Researcher: The target, a bacterial HTH hxlR-type domain-containing protein, has this sequence: MVIQPPKTYSCAFTFTLDKISGKWKSLVLWYLSNGTLRYSELRKHLAPITQKMLTQTLRELEADALIVRTVYPVVPPKVEYSLTPSAQKLVPIFHMLQEWGIEVGGELGVITACGLKK

The starting nanobody, numbered sequentially rather than by an antibody scheme, is: QVQLVESGGGSVQAGGSLRLSCAASGQLSSLSYVGWFRQAPGKEREGVAALDTGNGNTYYADSVKGRFTVSLDNAKNTVYLQMNSLKPEDTALYYCAAWKEPYDEDQPIEDLDYWGQGTQVTVSA

In silico complex, binder last:
């Protein structure tokens, strides 16, 4: 087995951004902060995300140990997603991000209900 | 685009064995799952066995665990269902299916991406 050196980061904040940056990754983690969801439920929350983009996003989050993919042994198989303990530590941080958005976006008049945006 | 054709059905006495085949016209490797379903007269179509094409994991209905084995031959692009210790309750029309995305149990299983036409299995007492 060839051991590859791990990727290194000059700054802890850069590491964090590499793991959660992008429109879809942070939104997946945000919706999973409220509990376990099925693939179809995530797709509905994240509309208009494509199936390809959601699948890729979930693969990357799983590879980074931020979500757990649970497959139930029924036919056809049922698949659910939940946050790992590591990713659960991000939930208070996401609430702080939401607070900033409510304050700044609210003053700009651009905020609708979360998940009901029009 | 994938077309699926089942074969290998027939009549057998209880305790017997049959092997079903499902030949595909398109690449099964482009799909995430392949599997077998069955429908007895007057009943809803139910899942029997499935295989994850990416990692090879298999899944079985409780009623067939230990008796049925699903497998995939990539070289022949063919899915098999080995049915051992058959019971009269296994009598049904057996269908092959293949699909890309995880199934949402709130949707009918008939909405899976690709289906075969079915092959009859009859198990007499």
């Amino acid at each position: 087995m060839v051991i590859q050196p791990p990727k290194t980061y000059s700054c802890a904040f850069t590491f964090t951004l590499d793991k959660i940056s992008g429109k879809w990754k942070s939104l997946v983690l945000w919706y999973l902060s409220n509990g376990t969801l099925r693939y179809s439920e995530l797709r509905k929350h994240l509309a208009p995300i494509t199936q390809k983009m959601l699948t890729q996003t979930l693969r990357e989050l799983e590879a980074d140990a931020l979500i757990v993919r649970t497959v139930y042994p029924v036919v056809p198989p049922k698949v659910e997603y939940s946050l790992t303990p590591s990713a659960q530590k991000l939930v208070p941080i996401f609430h702080m991000l939401q607070e900033w958005g409510i304050e700044v976006g609210g003053e700009l008049g651009v905020i609708t209900a979360c998940g009901l945006k029009k | 685009q994938v077309q699926l054709v089942e074969s290998g059905g027939g009549s057998v006495q209880a305790g017997g064995s049959l092997r079903l085949s499902c030949a595909a016209s398109g690449q099964l490797s482009s799909l995430s799952y392949v599997g077998w379903f069955r429908q007895a007269p007057g009943k809803e179509r139910e899942g029997v066995a499935a295989l994850d094409t990416g990692n090879g994991n298999t899944y079985y209905a409780d009623s067939v665990k230990g008796r049925f084995t699903v497998s995939l031959d990539n070289a022949k692009n063919t899915v098999y269902l080995q049915m051992n210790s058959l019971k009269p309750e296994d009598t049904a029309l057996y269908y092959c299916a293949a699909w890309k995305e995880p199934y949402d149990e709130d949707q009918p299983i008939e909405d899976l991406d690709y289906w075969g036409q079915g092959t009859q299995v009859t198990v007499s007492a």

What is the site like?

Modeller: The target offers a greasy strand-and-loop stretch from Val71 to Val79, alongside Tyr39 and basic residues including Arg38, Lys52, Arg59 and Arg69. Every structure and binding effect here comes from computation, not experiment. Each round's swaps alter the parent sequence, the best binder so far.

Researcher: Binder Tyr33 hydrogen-bonds to target Arg69 and touches Pro77, Glu105 pairs with target Arg38 and Lys78, and Ile109 meets target Pro76. Should we expect Tyr33Ile/Glu105Thr/Ile109Val to improve the binder?

Modeller: No, expect a steep decline, with no reliable pose. Losing both a ring and a complementary charge may be responsible.

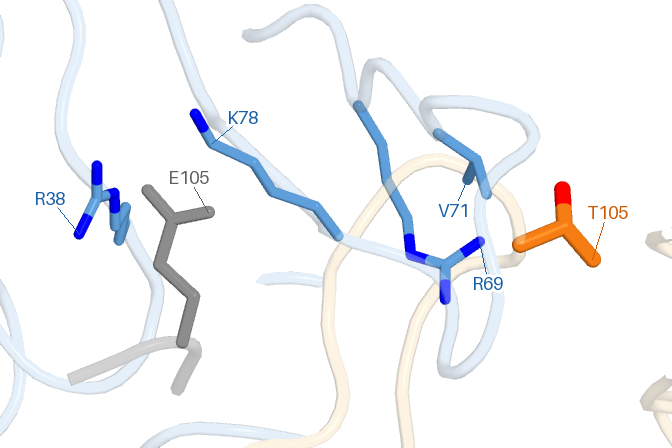
Glu105Thr overlaid on the parent's pose near target Arg38 and Lys78, with the old side chain gray, the new orange and target residues blue. The close-ups each come from a single predicted structure, whose polar contacts are dashed; some don't hold up in repeat predictions, and the text doesn't count them.

Researcher: Binder Tyr59, in CDR2, lies against target Val71, Pro73 and Pro77; Pro102, in CDR3, against target Tyr39 and Val79. Could Tyr59Trp/Pro102Phe tighten the hold?

Modeller: No, a looser hold is predicted. The placement becomes uncertain, perhaps because the larger rings crowd the interface.

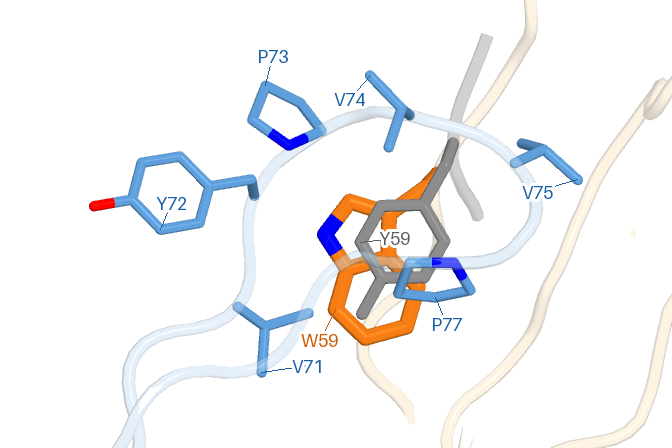
Tyr59Trp beside target Val71, Pro73 and Pro77.

Researcher: Binder Trp99 rests on target Pro76. Could Tyr59His/Trp99Tyr cost some grip?

Modeller: Yes, the predicted grip loosens sharply. No dependable pose emerges; smaller, more polar rings may cover the target's prolines poorly.

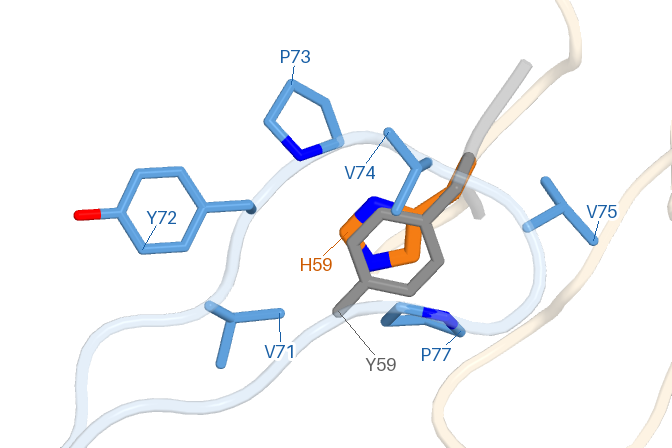
Tyr59His beside target Val71, Pro73 and Pro77.

Researcher: Binder Tyr103 also touches target Pro76. Should Tyr59Phe/Tyr103Phe bring an improvement?

Modeller: No, expect no meaningful change. Both phenylalanines keep the tyrosines' contacts, suggesting the hydroxyls add little. The parent sequence stays.

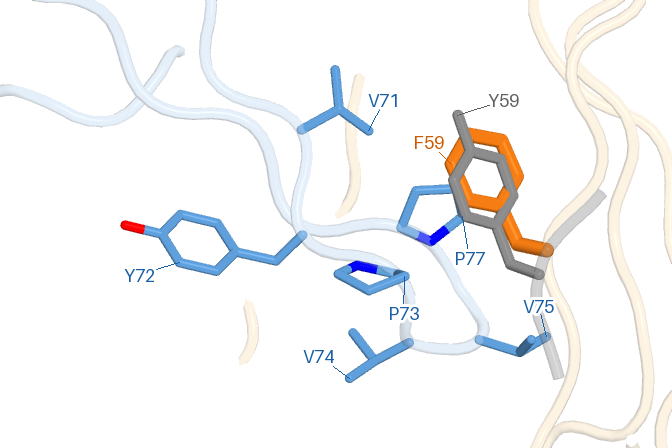
Tyr59Phe beside target Val71, Pro73 and Pro77.

Researcher: Binder Leu112 has no lasting target contact. Could Tyr59Asp/Leu112Phe give a tighter hold?

Modeller: No, the modelled hold is much looser, and the pose unresolved. Aspartate probably suits that greasy patch badly, though Phe112 may contribute.

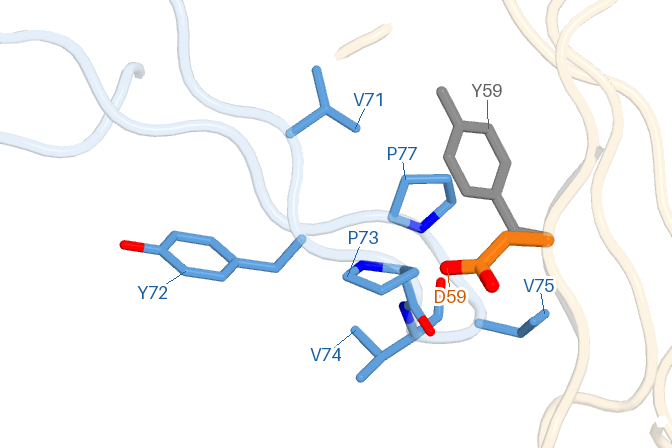
Tyr59Asp overlaid on the parent's pose near target Val71, Pro73 and Pro77.

Researcher: Binder Lys100 makes no consistent contact, while Pro102 touches target Tyr39 and Val79, and Tyr103 target Pro76. Could Lys100Tyr/Pro102Asp/Tyr103Val cost some grip?

Modeller: No, the predicted grip tightens, making this the parent sequence. The pose shifts: Tyr100 lies against target Tyr39, Gln51 and Lys52, Asp102 forms a salt bridge with target Arg38, and Val103 only grazes the surface. The backbones of binder Ser29 and Leu31 now hydrogen-bond to target Arg59. Added ring contact and a more negative CDR3 plausibly suit this basic site.

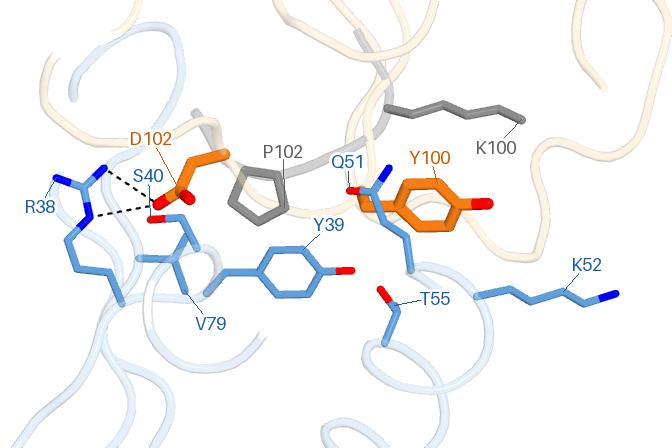
Pro102Asp and Lys100Tyr near target Arg38, Tyr39, Gln51 and Lys52.

Researcher: Binder Ala50 touches target Pro77, and Leu112 now reaches target Pro76. Would Ala50Gly/Leu112Pro improve things?

Modeller: No, expect a large decline, without a trustworthy pose. Glycine removes a contacting methyl group, and proline may distort CDR3.

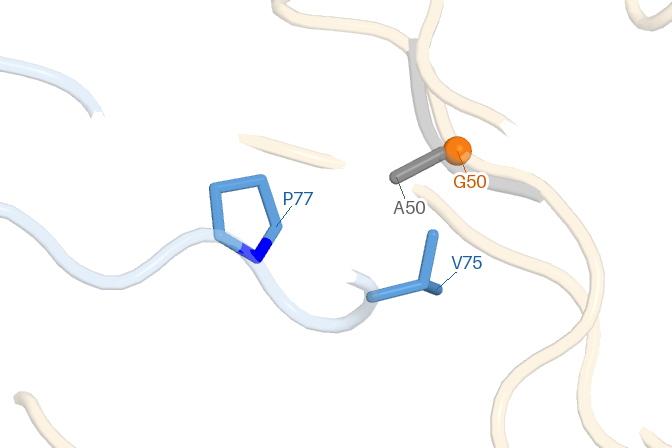
Ala50Gly overlaid on the parent's pose near target Val75 and Pro77.

Researcher: Binder Val103 skims target Arg38 and Ser40, while Tyr59 keeps its patch. Could Tyr59Phe/Val103Tyr tighten the hold?

Modeller: No, the computed hold is looser. Phe59 keeps the same contacts and Tyr103 regains target Pro76, but Tyr100 leaves target Tyr39 and the backbone bonds to target Arg59 disappear. Phe59 seemed harmless earlier, so I suspect the bulk at 103.

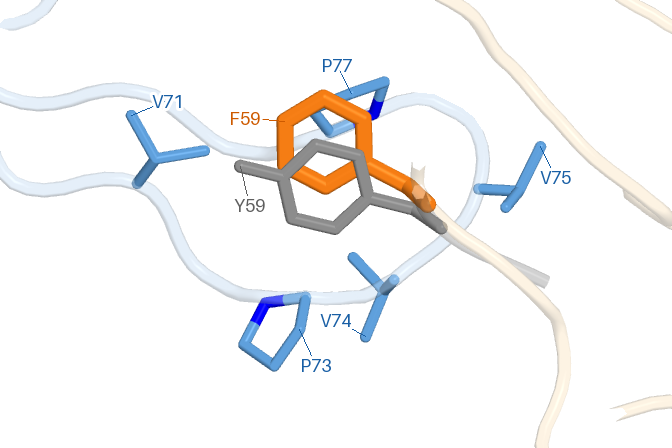
Tyr59Phe beside target Val71, Pro73 and Pro77.

Researcher: Could Tyr100Lys/Asp102Pro, reverting the binder's ring beside target Tyr39 and its acid at target Arg38, cost some grip?

Modeller: Yes, the predicted grip loosens greatly. The pose shifts, with Lys100 making only a backbone hydrogen bond to target Gln51 and Pro102 returning to target Tyr39 and Val79. Val103 remains, so the earlier gain apparently needs Tyr100, Asp102 or both.

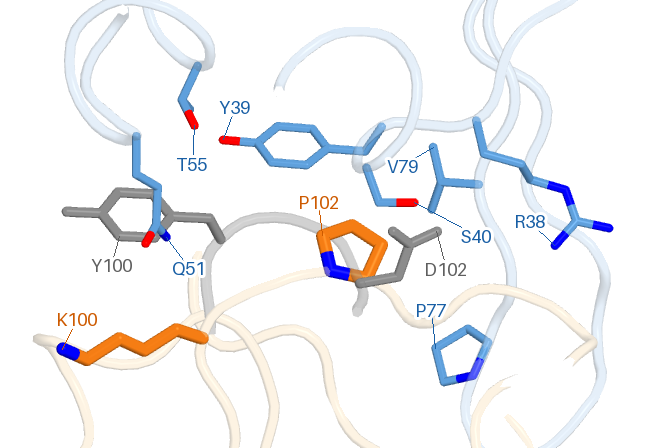
Asp102Pro and Tyr100Lys near target Tyr39, Gln51 and Val79.

Researcher: Binder Tyr33 bonds to target Arg69 and covers Pro77 and Val79; Tyr100 spans target Tyr39, Gln51 and Lys52. Should we expect Tyr33His/Tyr100His to help?

Modeller: No, expect a marked decline. His33 retains only target Pro77, and His100 only target Gln51. Histidine may be too small and polar to replace these rings.

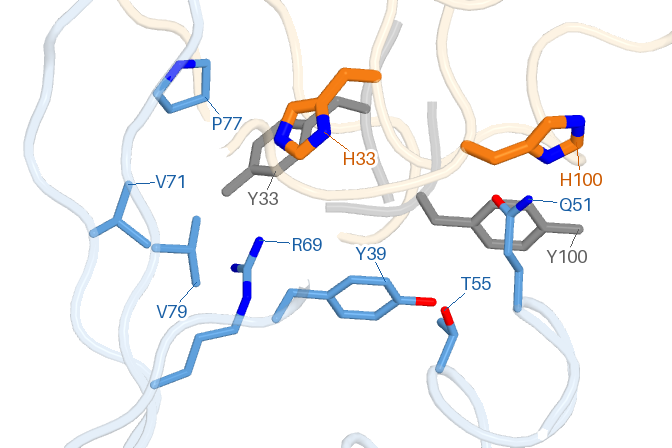
Tyr33His and Tyr100His near target Tyr39, Gln51, Arg69 and Pro77.

Researcher: Binder Ser30, in CDR1, touches target Lys52, and Glu105 pairs with target Arg38. Could Ser30Thr/Glu105Gln strengthen the hold?

Modeller: No, the predicted hold stays similar, so neither is kept. Thr30 brushes target Lys52 and Thr55, while Gln105 touches target Arg38 without a salt bridge. The backbone bonds to target Arg59 also go, suggesting that neither they nor that bridge are essential.

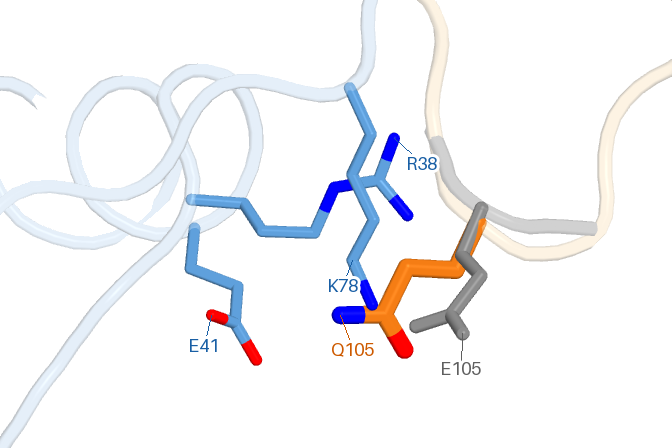
Glu105Gln near target Arg38 and Lys78.

Researcher: Binder Leu31 bonds to target Arg59 through its backbone, and Tyr100 still lies against target Tyr39. Could Leu31Asn/Tyr100His weaken the grip?

Modeller: Yes, the modelled grip loosens. Neither new residue keeps a stable contact, and Asp102 loses target Arg38. Both declines involving His100 hint that tyrosine fits better, though neither isolates it.

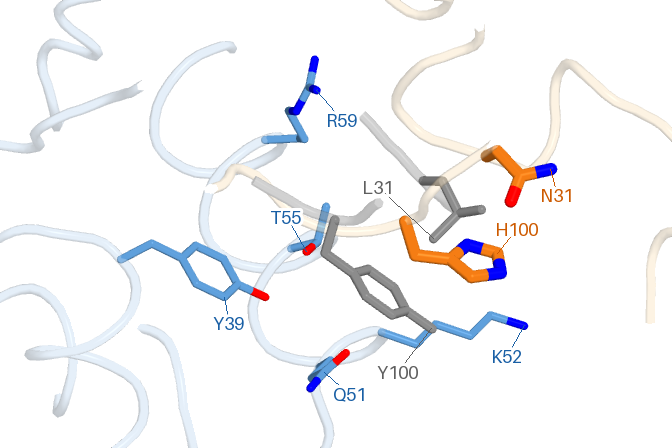
Tyr100His and Leu31Asn near target Tyr39, Gln51, Lys52 and Arg59.

Researcher: Binder Ser30 sits against target Lys52, while Gly54, in CDR2, has no regular partner. Should Ser30Asp/Gly54Gln improve the binder?

Modeller: Yes, improvement is expected, and this becomes the parent sequence. Asp30 adds a salt bridge to target Lys52, and Gln54 reaches target Arg59. Charge pairing, the longer reach or both could explain it.

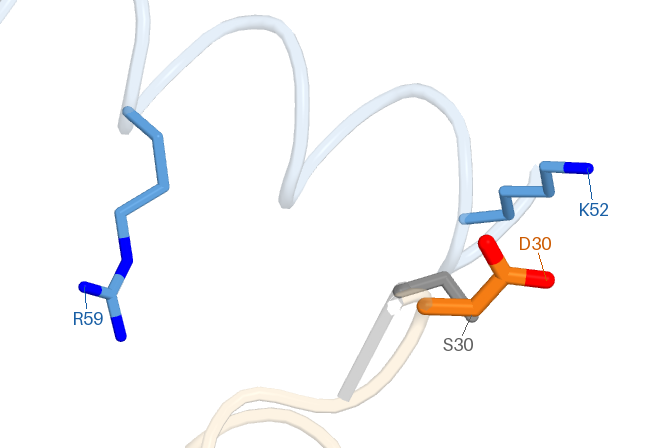
Ser30Asp near target Lys52 and Arg59.

Researcher: Binder Tyr33 still bonds to target Arg69. Glu101 now pairs with that arginine, touches target Tyr39 and hydrogen-bonds to target Tyr81. Could Tyr33Phe/Glu101Asp tighten the hold?

Modeller: Yes, a tighter hold is predicted, and both carry forward. Phe33 loses the hydrogen bond but still covers target Pro77 and Val79. Asp101 keeps glutamate's partners and adds target Val79. Binder Thr53 and Gln54 gain hydrogen bonds to target Arg59 and Glu62 respectively, though Asp102 loses target Arg38. The shorter acid may let the loops sit closer.

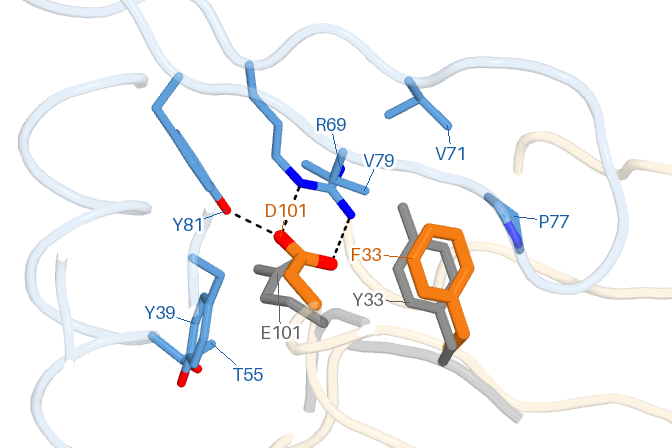
Glu101Asp and Tyr33Phe near target Tyr39, Arg69, Val79 and Tyr81.

Researcher: Binder Asp104 pairs with target Arg38 and hydrogen-bonds to Ser40; Tyr59 covers target Val71, Pro73 and Pro77. Could Tyr59Ile/Asp104Leu cost some grip?

Modeller: No, the predicted grip stays about as before, and the parent sequence stands. Ile59 meets target Pro73, Val74, Val75 and Pro77, while Leu104 only skims its old partners. New nonpolar contacts may offset the lost polar ones.

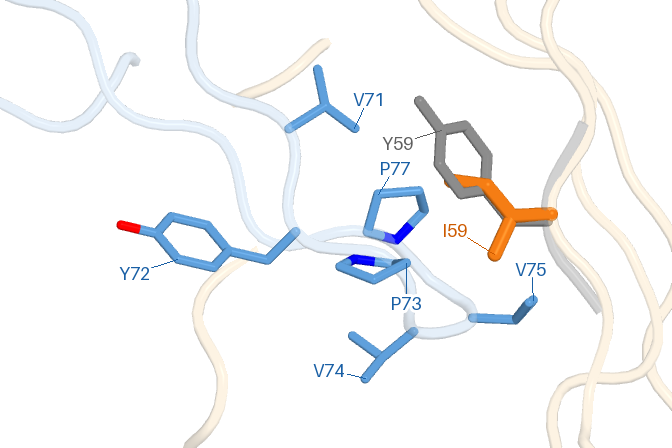
Tyr59Ile beside target Pro73, Val74, Val75 and Pro77.

Researcher: Which design is best overall?

Modeller: The one carrying Ser30Asp/Tyr33Phe/Gly54Gln/Lys100Tyr/Glu101Asp/Pro102Asp/Tyr103Val, predicted to bind far better than the start, with a confidently modelled interface: QVQLVESGGGSVQAGGSLRLSCAASGQLSDLSFVGWFRQAPGKEREGVAALDTQNGNTYYADSVKGRFTVSLDNAKNTVYLQMNSLKPEDTALYYCAAWYDDVDEDQPIEDLDYWGQGTQVTVSA

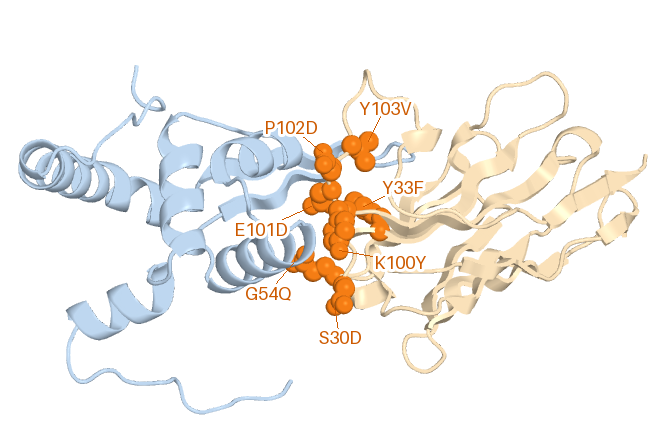
The final complex, with the target pale blue, the binder pale orange and side chains changed from the start as orange spheres.

Researcher: What does this target want from a binder?

Modeller: The predictions favor nonpolar cover for the target's proline-rich stretch, supplied by binder Phe33, Phe37, Ala50, Tyr59, Trp99 and Ile109; phenylalanine or isoleucine also appears tolerable at 59. They favor Tyr100 beside target Tyr39, a small residue at 103, and Gln54 reaching target Arg59 and Glu62. Acids complement the target's basic residues: binder Asp30 meets Lys52, Asp101 meets Arg69, and Asp102 ends up at Arg43. The acids at binder 104 and 105, near target Arg38, seem more replaceable.

The predictions disfavor histidine at binder 33, 59 or 100, aspartate or tryptophan at 59, and Gly50 together with Pro112. Every swap came with others, so these single-position preferences remain inferences.